The surface this nanobody covers is a short helix and the neighbouring strands of a gammaproteobacterial nucleoside 2-deoxyribosyltransferase. All structures and binding outcomes here are computational estimates, and none has been measured.

Target sequence: MEITNSKKLVCITGNVWTGSRDAPRRLLVNHGFVRPTWFTTRQHITDAEYRHIPEAAFHLARMNGEILASMDYHGDFMGIMHSDLALALDSAEIGALVVGPQEIAAQIAAKEARAILFTFKDSAMERSRLLDDAERNGQLHRIDVDMLQPGAWNDAYHQILKVIGL

Starting nanobody: QVQLQESGGGLVQAGGSLRLSCAASAAIFRLDLMGWYRQAPGKERAAAAAAISEGKGYAADSVKGRFTISRDNAKNTVYLQMNSLKPEDTAVYYCAALGRGELNAKYWGQGTQVTVSS

This is the structural model for those sequences.
Amino acid sequence: MEITNSKKLVCITGNVWTGSRDAPRRLLVNHGFVRPTWFTTRQHITDAEYRHIPEAAFHLARMNGEILASMDYHGDFMGIMHSDLALALDSAEIGALVVGPQEIAAQIAAKEARAILFTFKDSAMERSRLLDDAERNGQLHRIDVDMLQPGAWNDAYHQILKVIGL
Amino acid sequence: QVQLQESGGGLVQAGGSLRLSCAASAAIFRLDLMGWYRQAPGKERAAAAAAISEGKGYAADSVKGRFTISRDNAKNTVYLQMNSLKPEDTAVYYCAALGRGELNAKYWGQGTQVTVSS
Repeated sequence: MEITNSKKLVCITGNVWTGSRDAPRRLLVNHGFVRPTWFTTRQHITDAEYRHIPEAAFHLARMNGEILASMDYHGDFMGIMHSDLALALDSAEIGALVVGPQEIAAQIAAKEARAILFTFKDSAMERSRLLDDAERNGQLHRIDVDMLQPGAWNDAYHQILKVIGL
Repeated sequence: QVQLQESGGGLVQAGGSLRLSCAASAAIFRLDLMGWYRQAPGKERAAAAAAISEGKGYAADSVKGRFTISRDNAKNTVYLQMNSLKPEDTAVYYCAALGRGELNAKYWGQGTQVTVSS
């Protein structure tokens, strides 16, 4: 299945847990973004955003170059396959949306020049080099969010829309 | 730079067994994943088996129950025991390795031919 260059790929990472669901939700509901299905080797998953794969499938997929991005998580693995991103882009009106850890976002940015990454600048103690290459390549946007201000996440959402041309 | 050296290929009759070996020039506990690809004539190269540094092995469904991979970290070597061989197992078998965090094989052997006659 071909992937069109007109579709967007947006990654939101960093302090996503402190208010992360407003902007992602609005992109999914209001702007025709689709979240790729994630894989996990963790058993007993009830979250519809994940599909279980056996550990054997993960290691063989790694050898076969089928994994777009992955990370260790509490003794298991999680990530996104190239094919799951392609499926999300094919089904989306505007683009694919990935919300996740910096390690995942960095891997996506390294492999997908079209990826536009957002992180939130409340993280003075969270200085990490994982996004340095994406920043040098112009793929990373740091959004200043005062989490104590009413409407801060609405302001963050509109900054994201401005950057991605919506 | 890690170098991988394969041995053990050859000609065998259907139903027979072969054991492939792959020696690494560096301590294999620093290689997160080692494994075997195979490429049959006219086919794409595909992973057949993989072993993590802790020694646990995994086999592709097409060879599950017939191929067993193991690692000997003291000898920097990974083995592929191939039993109940079938003509469709005829392929060039490549040893490969991935370092920690890598999503594609970084190190490759030159390949060893396995031919299974009926």

Numbering runs sequentially along each chain, with no antibody scheme. The target helix presents His59, Arg62 and Met63, and the binder's Leu33 initially lies against all three. Binder Asp32 forms a salt bridge with Arg62, the CDR3 loop adds backbone hydrogen bonds to it, and framework residues Tyr37 and Ala47 rest against Met63. Each step mutates the current lead, meaning the best design so far.

Step 1 changes Asp32 to Glu in CDR1 and Ile52 to Thr in CDR2. Benchmarked against the starting design, this variant ranks higher for predicted binding and becomes the current lead. Glu32 keeps the salt bridge to target Arg62, Thr52 still touches target His59, and binder Lys56 gains a salt bridge to target Glu55. The extra charge pair may explain the gain, but neither mutation can be credited alone.

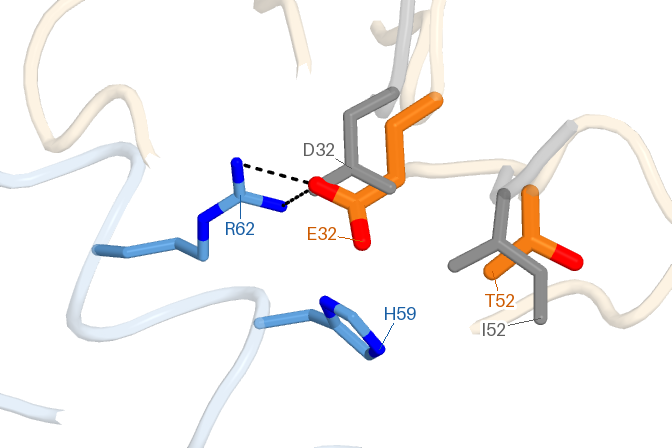
Asp32 to Glu and Ile52 to Thr, with old side chains in gray, new ones in orange, and target His59 and Arg62 in blue. Each close-up shows one of several predicted models, with close polar atoms joined by dashes; the description keeps to bonds found in a majority of the models.

Step 2 combines Leu33 to Trp in CDR1 with Leu98 to Glu in CDR3. This binder is predicted to engage the target far less tightly than the current lead. Leu33 had covered target His59 and Met63, and Leu98 had leaned on Arg62, whereas the variant cannot be placed reliably. The indole may be too bulky, or the carboxylate costly to bury.

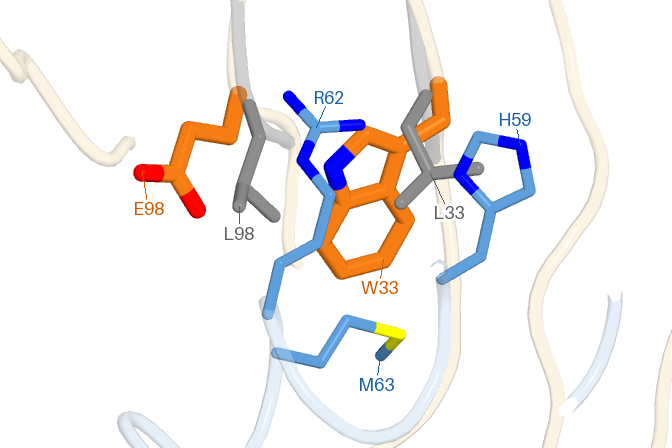
Leu33 to Trp and Leu98 to Glu, overlaid on the earlier pose beside target His59, Arg62 and Met63.

Step 3 makes Gly35 to Ala in CDR1 and Lys56 to Thr in CDR2. Checked in silico, the pair looks like a major downgrade. Ala35 makes fuller contact with target Met63, but Thr56 gives up the Glu55 salt bridge and only grazes Ala56. The binder shifts, and although its Arg100 picks up Glu55, it loses the Glu32 salt bridge, the Thr52 contact and Tyr37's hydrogen bond to the Met63 backbone. Either the added methyl or the missing charge could drive the move.

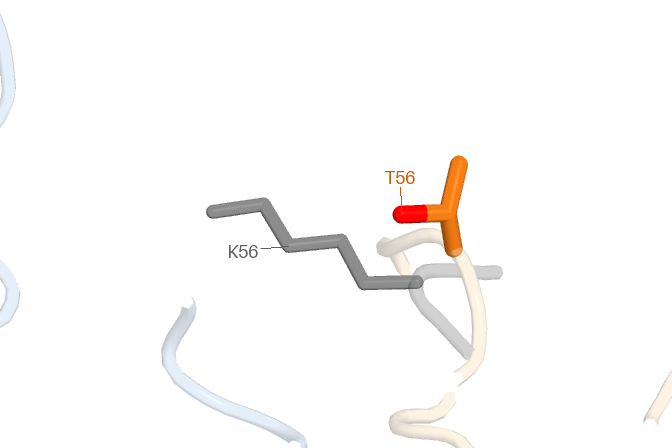
Lys56 to Thr, with the old binder overlaid on the new pose and no target residue near enough to draw.

Step 4 is Leu33 to Gln. Were the binder to take it on, the expected result would be a large loss of binding. The leucine's packing against target His59 and Met63 gives way to an uncertain pose. Since glutamine is similar in size, the likely problem is a polar amide in a spot that prefers hydrocarbon.

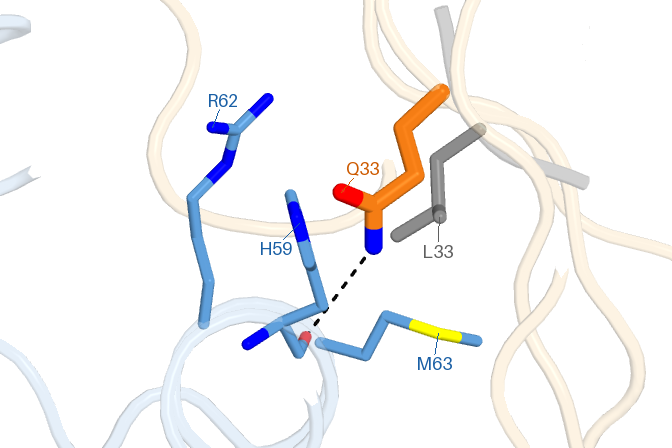
Leu33 to Gln, with target His59, Arg62 and Met63.

Step 5 pairs Thr52 to Ser with Gly101 to Trp in CDR3. Introduced together, they give a predicted affinity that is badly compromised. Where glycine only brushed target Arg62, tryptophan spreads over Ser70, Met71 and Asp72, while Ser52 lets go of His59. The loop may need glycine's flexibility, or the lost histidine contact may matter. Either way, added surface does not guarantee a gain.

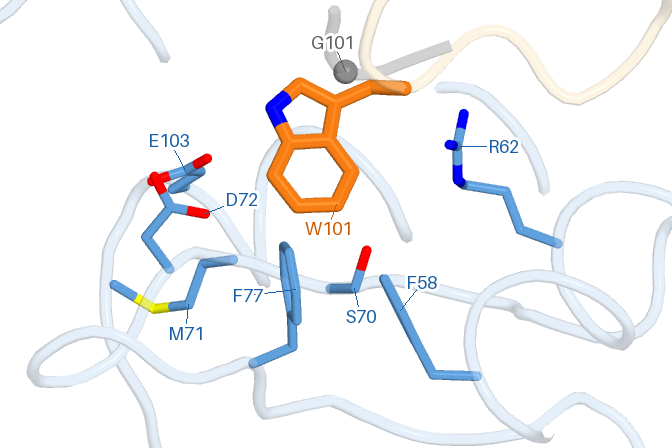
Gly101 to Trp among target residues including Arg62, Ser70, Met71 and Asp72.

Step 6 changes Leu33 to Thr and, in CDR2, Ala50 to Val. Against the current lead, the variant ranks far lower for computed binding. Both original residues touch target Met63, and no dependable pose emerges after the swap. Two beta-branched side chains may fit poorly around the methionine, though this step cannot separate their effects.

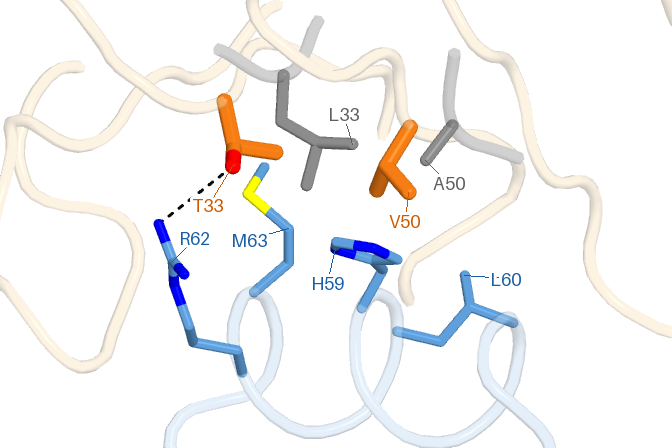
Leu33 to Thr and Ala50 to Val, with target His59, Leu60, Arg62 and Met63.

Step 7 is Leu98 to Arg. The binder bearing it is modelled as holding the target far less tightly than the current lead. Leucine had packed against target Arg62, and with arginine the model finds no convincing arrangement. Repulsion between neighbouring positive charges is a plausible cause, along with the loss of a nonpolar surface.

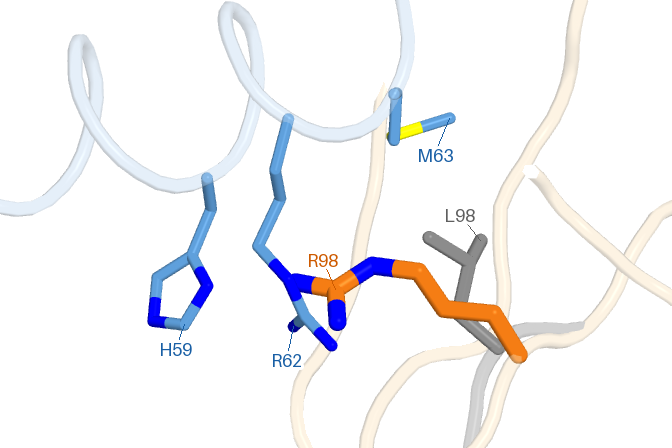
Leu98 to Arg, overlaid on the earlier pose near target His59, Arg62 and Met63.

Step 8 takes Leu33 to Thr alone. In silico, it looks like a severe downgrade. Leucine's firm contact with target His59 and Met63 dwindles to glancing touches on those two and Arg62, suggesting that threonine is too short to fill the space. This mutation therefore suffices for a loss like that in step 6, leaving the effect of Val50 unknown.

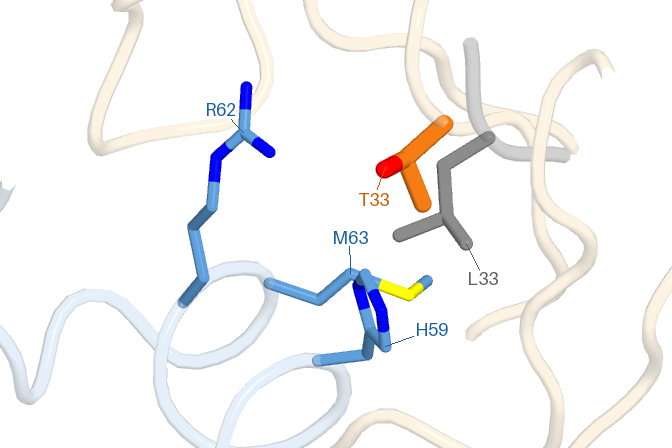
Leu33 to Thr beside target His59, Arg62 and Met63.

Step 9 makes Glu102 to Ser and Leu103 to Ala in CDR3. Adopting both would be expected to weaken binding. Ser102 preserves the backbone hydrogen bond to target Arg62, but Ala103 no longer reaches Ile67 and only skims Arg62 and Lys111. Binder Leu98 also comes off Arg62. Lost hydrophobic packing seems a likely cause, although removing the negative charge could contribute.

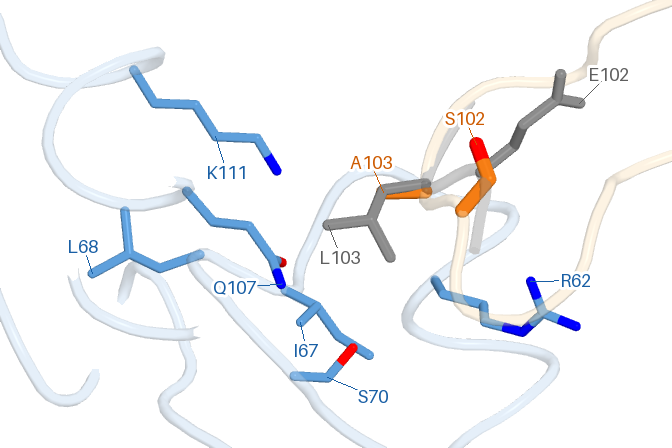
Glu102 to Ser and Leu103 to Ala, with target residues including Arg62, Ile67 and Lys111.

Step 10 is Leu31 to Met in CDR1. Introduced into the binder, it leaves predicted affinity roughly conserved, and the current lead stays. Neither side chain makes lasting contact with the target, which probably explains the indifference.

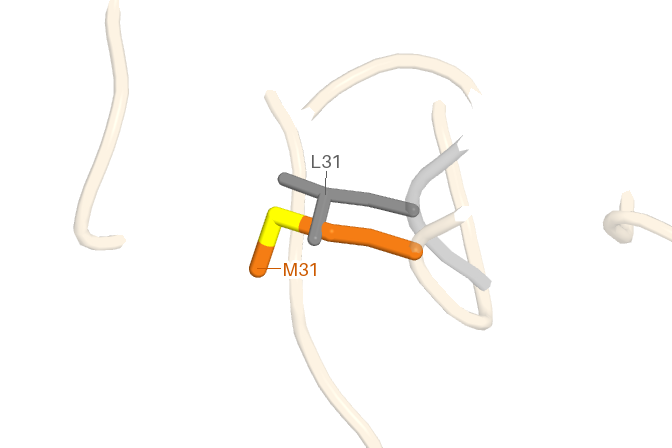
Leu31 to Met, with no target residue close enough to show.

Step 11 combines Leu98 to Val with Gly99 to Phe. Benchmarked against the current lead, the variant ranks about equally for predicted binding and is not kept. Val98 hardly reaches target Arg62, Phe99 loses the backbone hydrogen bond to it, and binder Tyr37 and Thr52 lose their contacts. In exchange, binder Leu103 gains a backbone hydrogen bond to Arg62 and contact with Gln107, while binder Ala47 meets Leu60. The gains and losses appear to cancel.

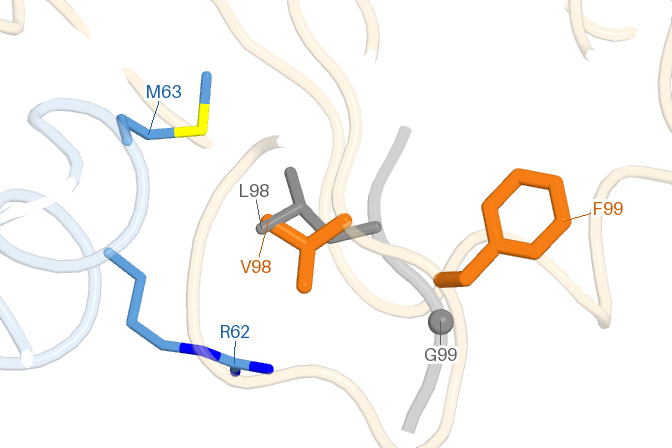
Leu98 to Val and Gly99 to Phe, with target Arg62 and Met63.

Step 12 changes Tyr58 to Met in CDR2 and Glu102 to Asp. The resulting binder is predicted to engage the target more tightly, and it becomes the current lead. Tyrosine had hydrogen bonded to target Glu55 and lain against Glu55, Ala56 and His59. Methionine settles on Ala56, His59 and Leu60. Asp102 keeps the backbone bond to Arg62, while Thr52 leaves His59. A flexible nonpolar chain may suit this part of the helix better, but the shorter acid could also be helping.

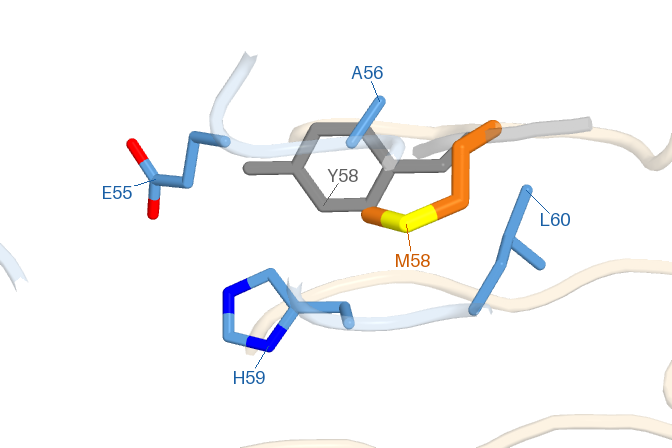
Tyr58 to Met, with target Glu55, Ala56, His59 and Leu60.

Step 13 is Leu33 to Tyr. Checked computationally, it looks like a large downgrade. Tyrosine keeps leucine's contacts with target His59 and Met63 and even adds hydrogen bonds to His59 and Arg62. However, Arg62 loses its packing with binder Leu98 and its bonds to the backbones of Gly99 and Asp102. The larger ring seems to win its contacts at the expense of CDR3.

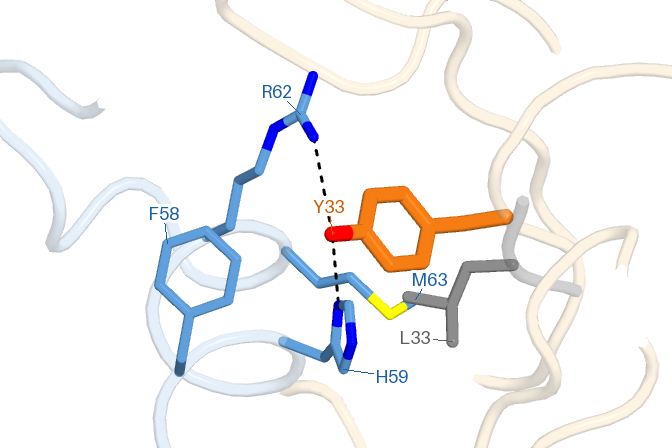
Leu33 to Tyr, with target Phe58, His59, Arg62 and Met63.

Step 14 is Arg100 to Tyr in CDR3. Were the binder to take this on, predicted binding would fall sharply. In the current lead, Arg100 forms a salt bridge with target Asp72, whereas tyrosine finds no stable partner. The bond from Gly99 to target Arg62 also disappears, though Leu103 now touches that residue. The charge pair may help hold the whole loop in position.

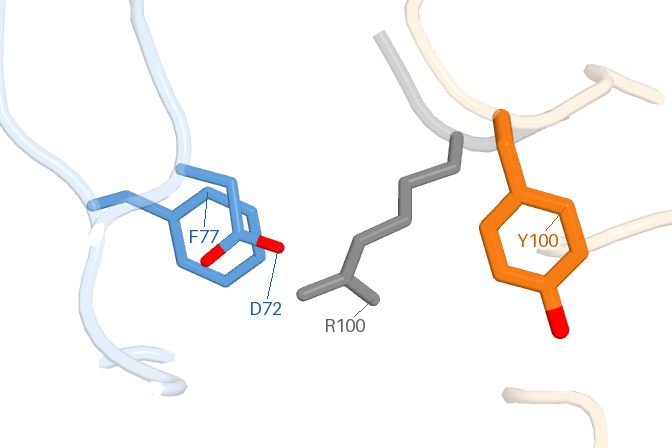
Arg100 to Tyr, with target Asp72 and Phe77.

Step 15 is Leu98 to Phe. Introduced into the binder, it gives an improved computed affinity and is carried forward. Phenylalanine touches target Arg62 and Met63, as leucine does by this stage. Nearby, binder Leu33 gains contact with Arg62 and Glu32 with His59, although Glu32 also approaches the like-charged Glu55. A broad, flat ring plausibly fills the space against arginine and methionine more completely.

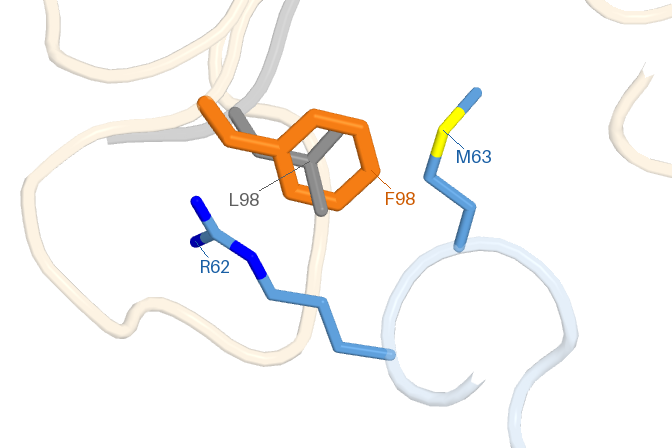
Leu98 to Phe, with target Arg62 and Met63.

Step 16 makes Phe98 to Gly and Asp102 to Pro. Set against the current lead, this variant ranks far lower for predicted binding. No trustworthy pose remains. Glycine removes the ring from target Arg62 and Met63, while proline constrains a piece of backbone that had hydrogen bonded to Arg62. Either could be responsible.

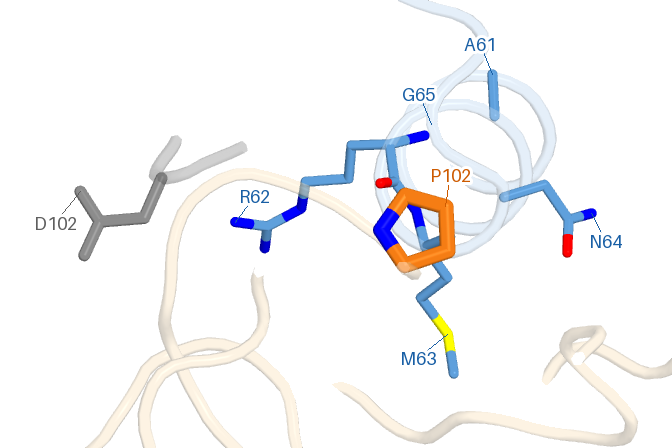
Asp102 to Pro, overlaid on the earlier pose beside target Ala61 through Gly65.

Step 17 pairs Phe98 to Leu with Arg100 to Pro. The binder bearing both is expected to engage far less tightly than the current lead. Its placement becomes uncertain, with the ring at 98 gone and no arginine to pair with target Asp72 or lie against Phe77. Because earlier leads dock with Leu98, proline is the stronger suspect, as it both removes a charge and restricts the loop.

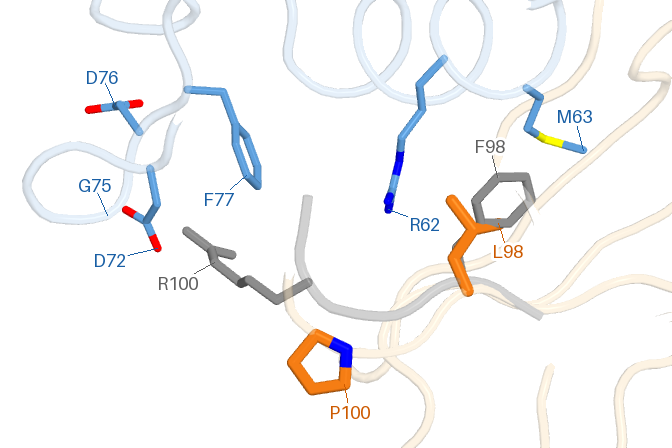
Phe98 to Leu and Arg100 to Pro, overlaid on the earlier pose with target residues including Arg62, Met63, Asp72 and Phe77.

Step 18 is Ala50 to Asp. In silico, this looks like a steep downgrade. Alanine sits against target Met63, and the aspartate variant has no well-defined binding mode. Pressing a carboxylate against methionine probably strips away its water without supplying a partner.

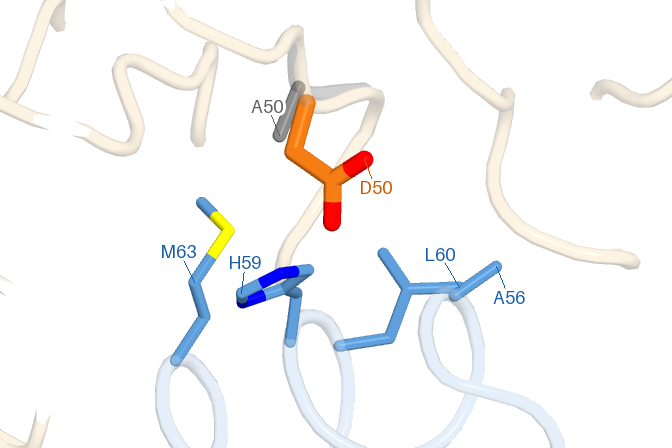
Ala50 to Asp, overlaid on the earlier pose near target Ala56, His59, Leu60 and Met63.

The best design overall comes from step 15 and carries Asp32 to Glu, Ile52 to Thr, Tyr58 to Met, Leu98 to Phe and Glu102 to Asp. It is predicted to bind far better than the starting nanobody, with a confidently modelled interface.

Final sequence: QVQLQESGGGLVQAGGSLRLSCAASAAIFRLELMGWYRQAPGKERAAAAAATSEGKGMAADSVKGRFTISRDNAKNTVYLQMNSLKPEDTAVYYCAAFGRGDLNAKYWGQGTQVTVSS

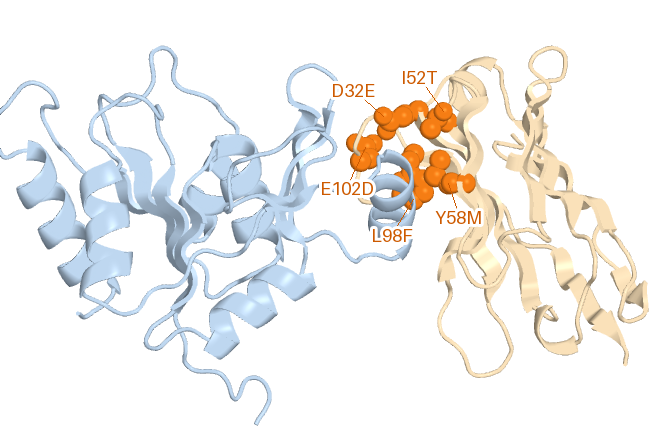
The final complex, with the target in pale blue, the binder in pale orange and side chains that differ from the start as orange spheres.

For this target, the predictions favor a closely fitted, mostly nonpolar surface around its His59, Arg62 and Met63. On the binder, that means leucine at 33, a hydrophobic residue at 98 (phenylalanine is the best tried), and Tyr37, Ala47 and Ala50 around the methionine. Binder Met58 and Leu103 extend the packing to target Leu60 and Ile67, though neither position is tested alone.

Around that core, the models favor an acid at binder position 32 and backbone hydrogen bonds from CDR3, all directed at target Arg62, plus arginine at binder position 100 for target Asp72. They argue against polar or aromatic replacements for Leu33, charge at 98, an acid at 50 and, more tentatively, proline in CDR3. Above all, they favor preserving CDR3's hold on Arg62 over adding contacts that displace it.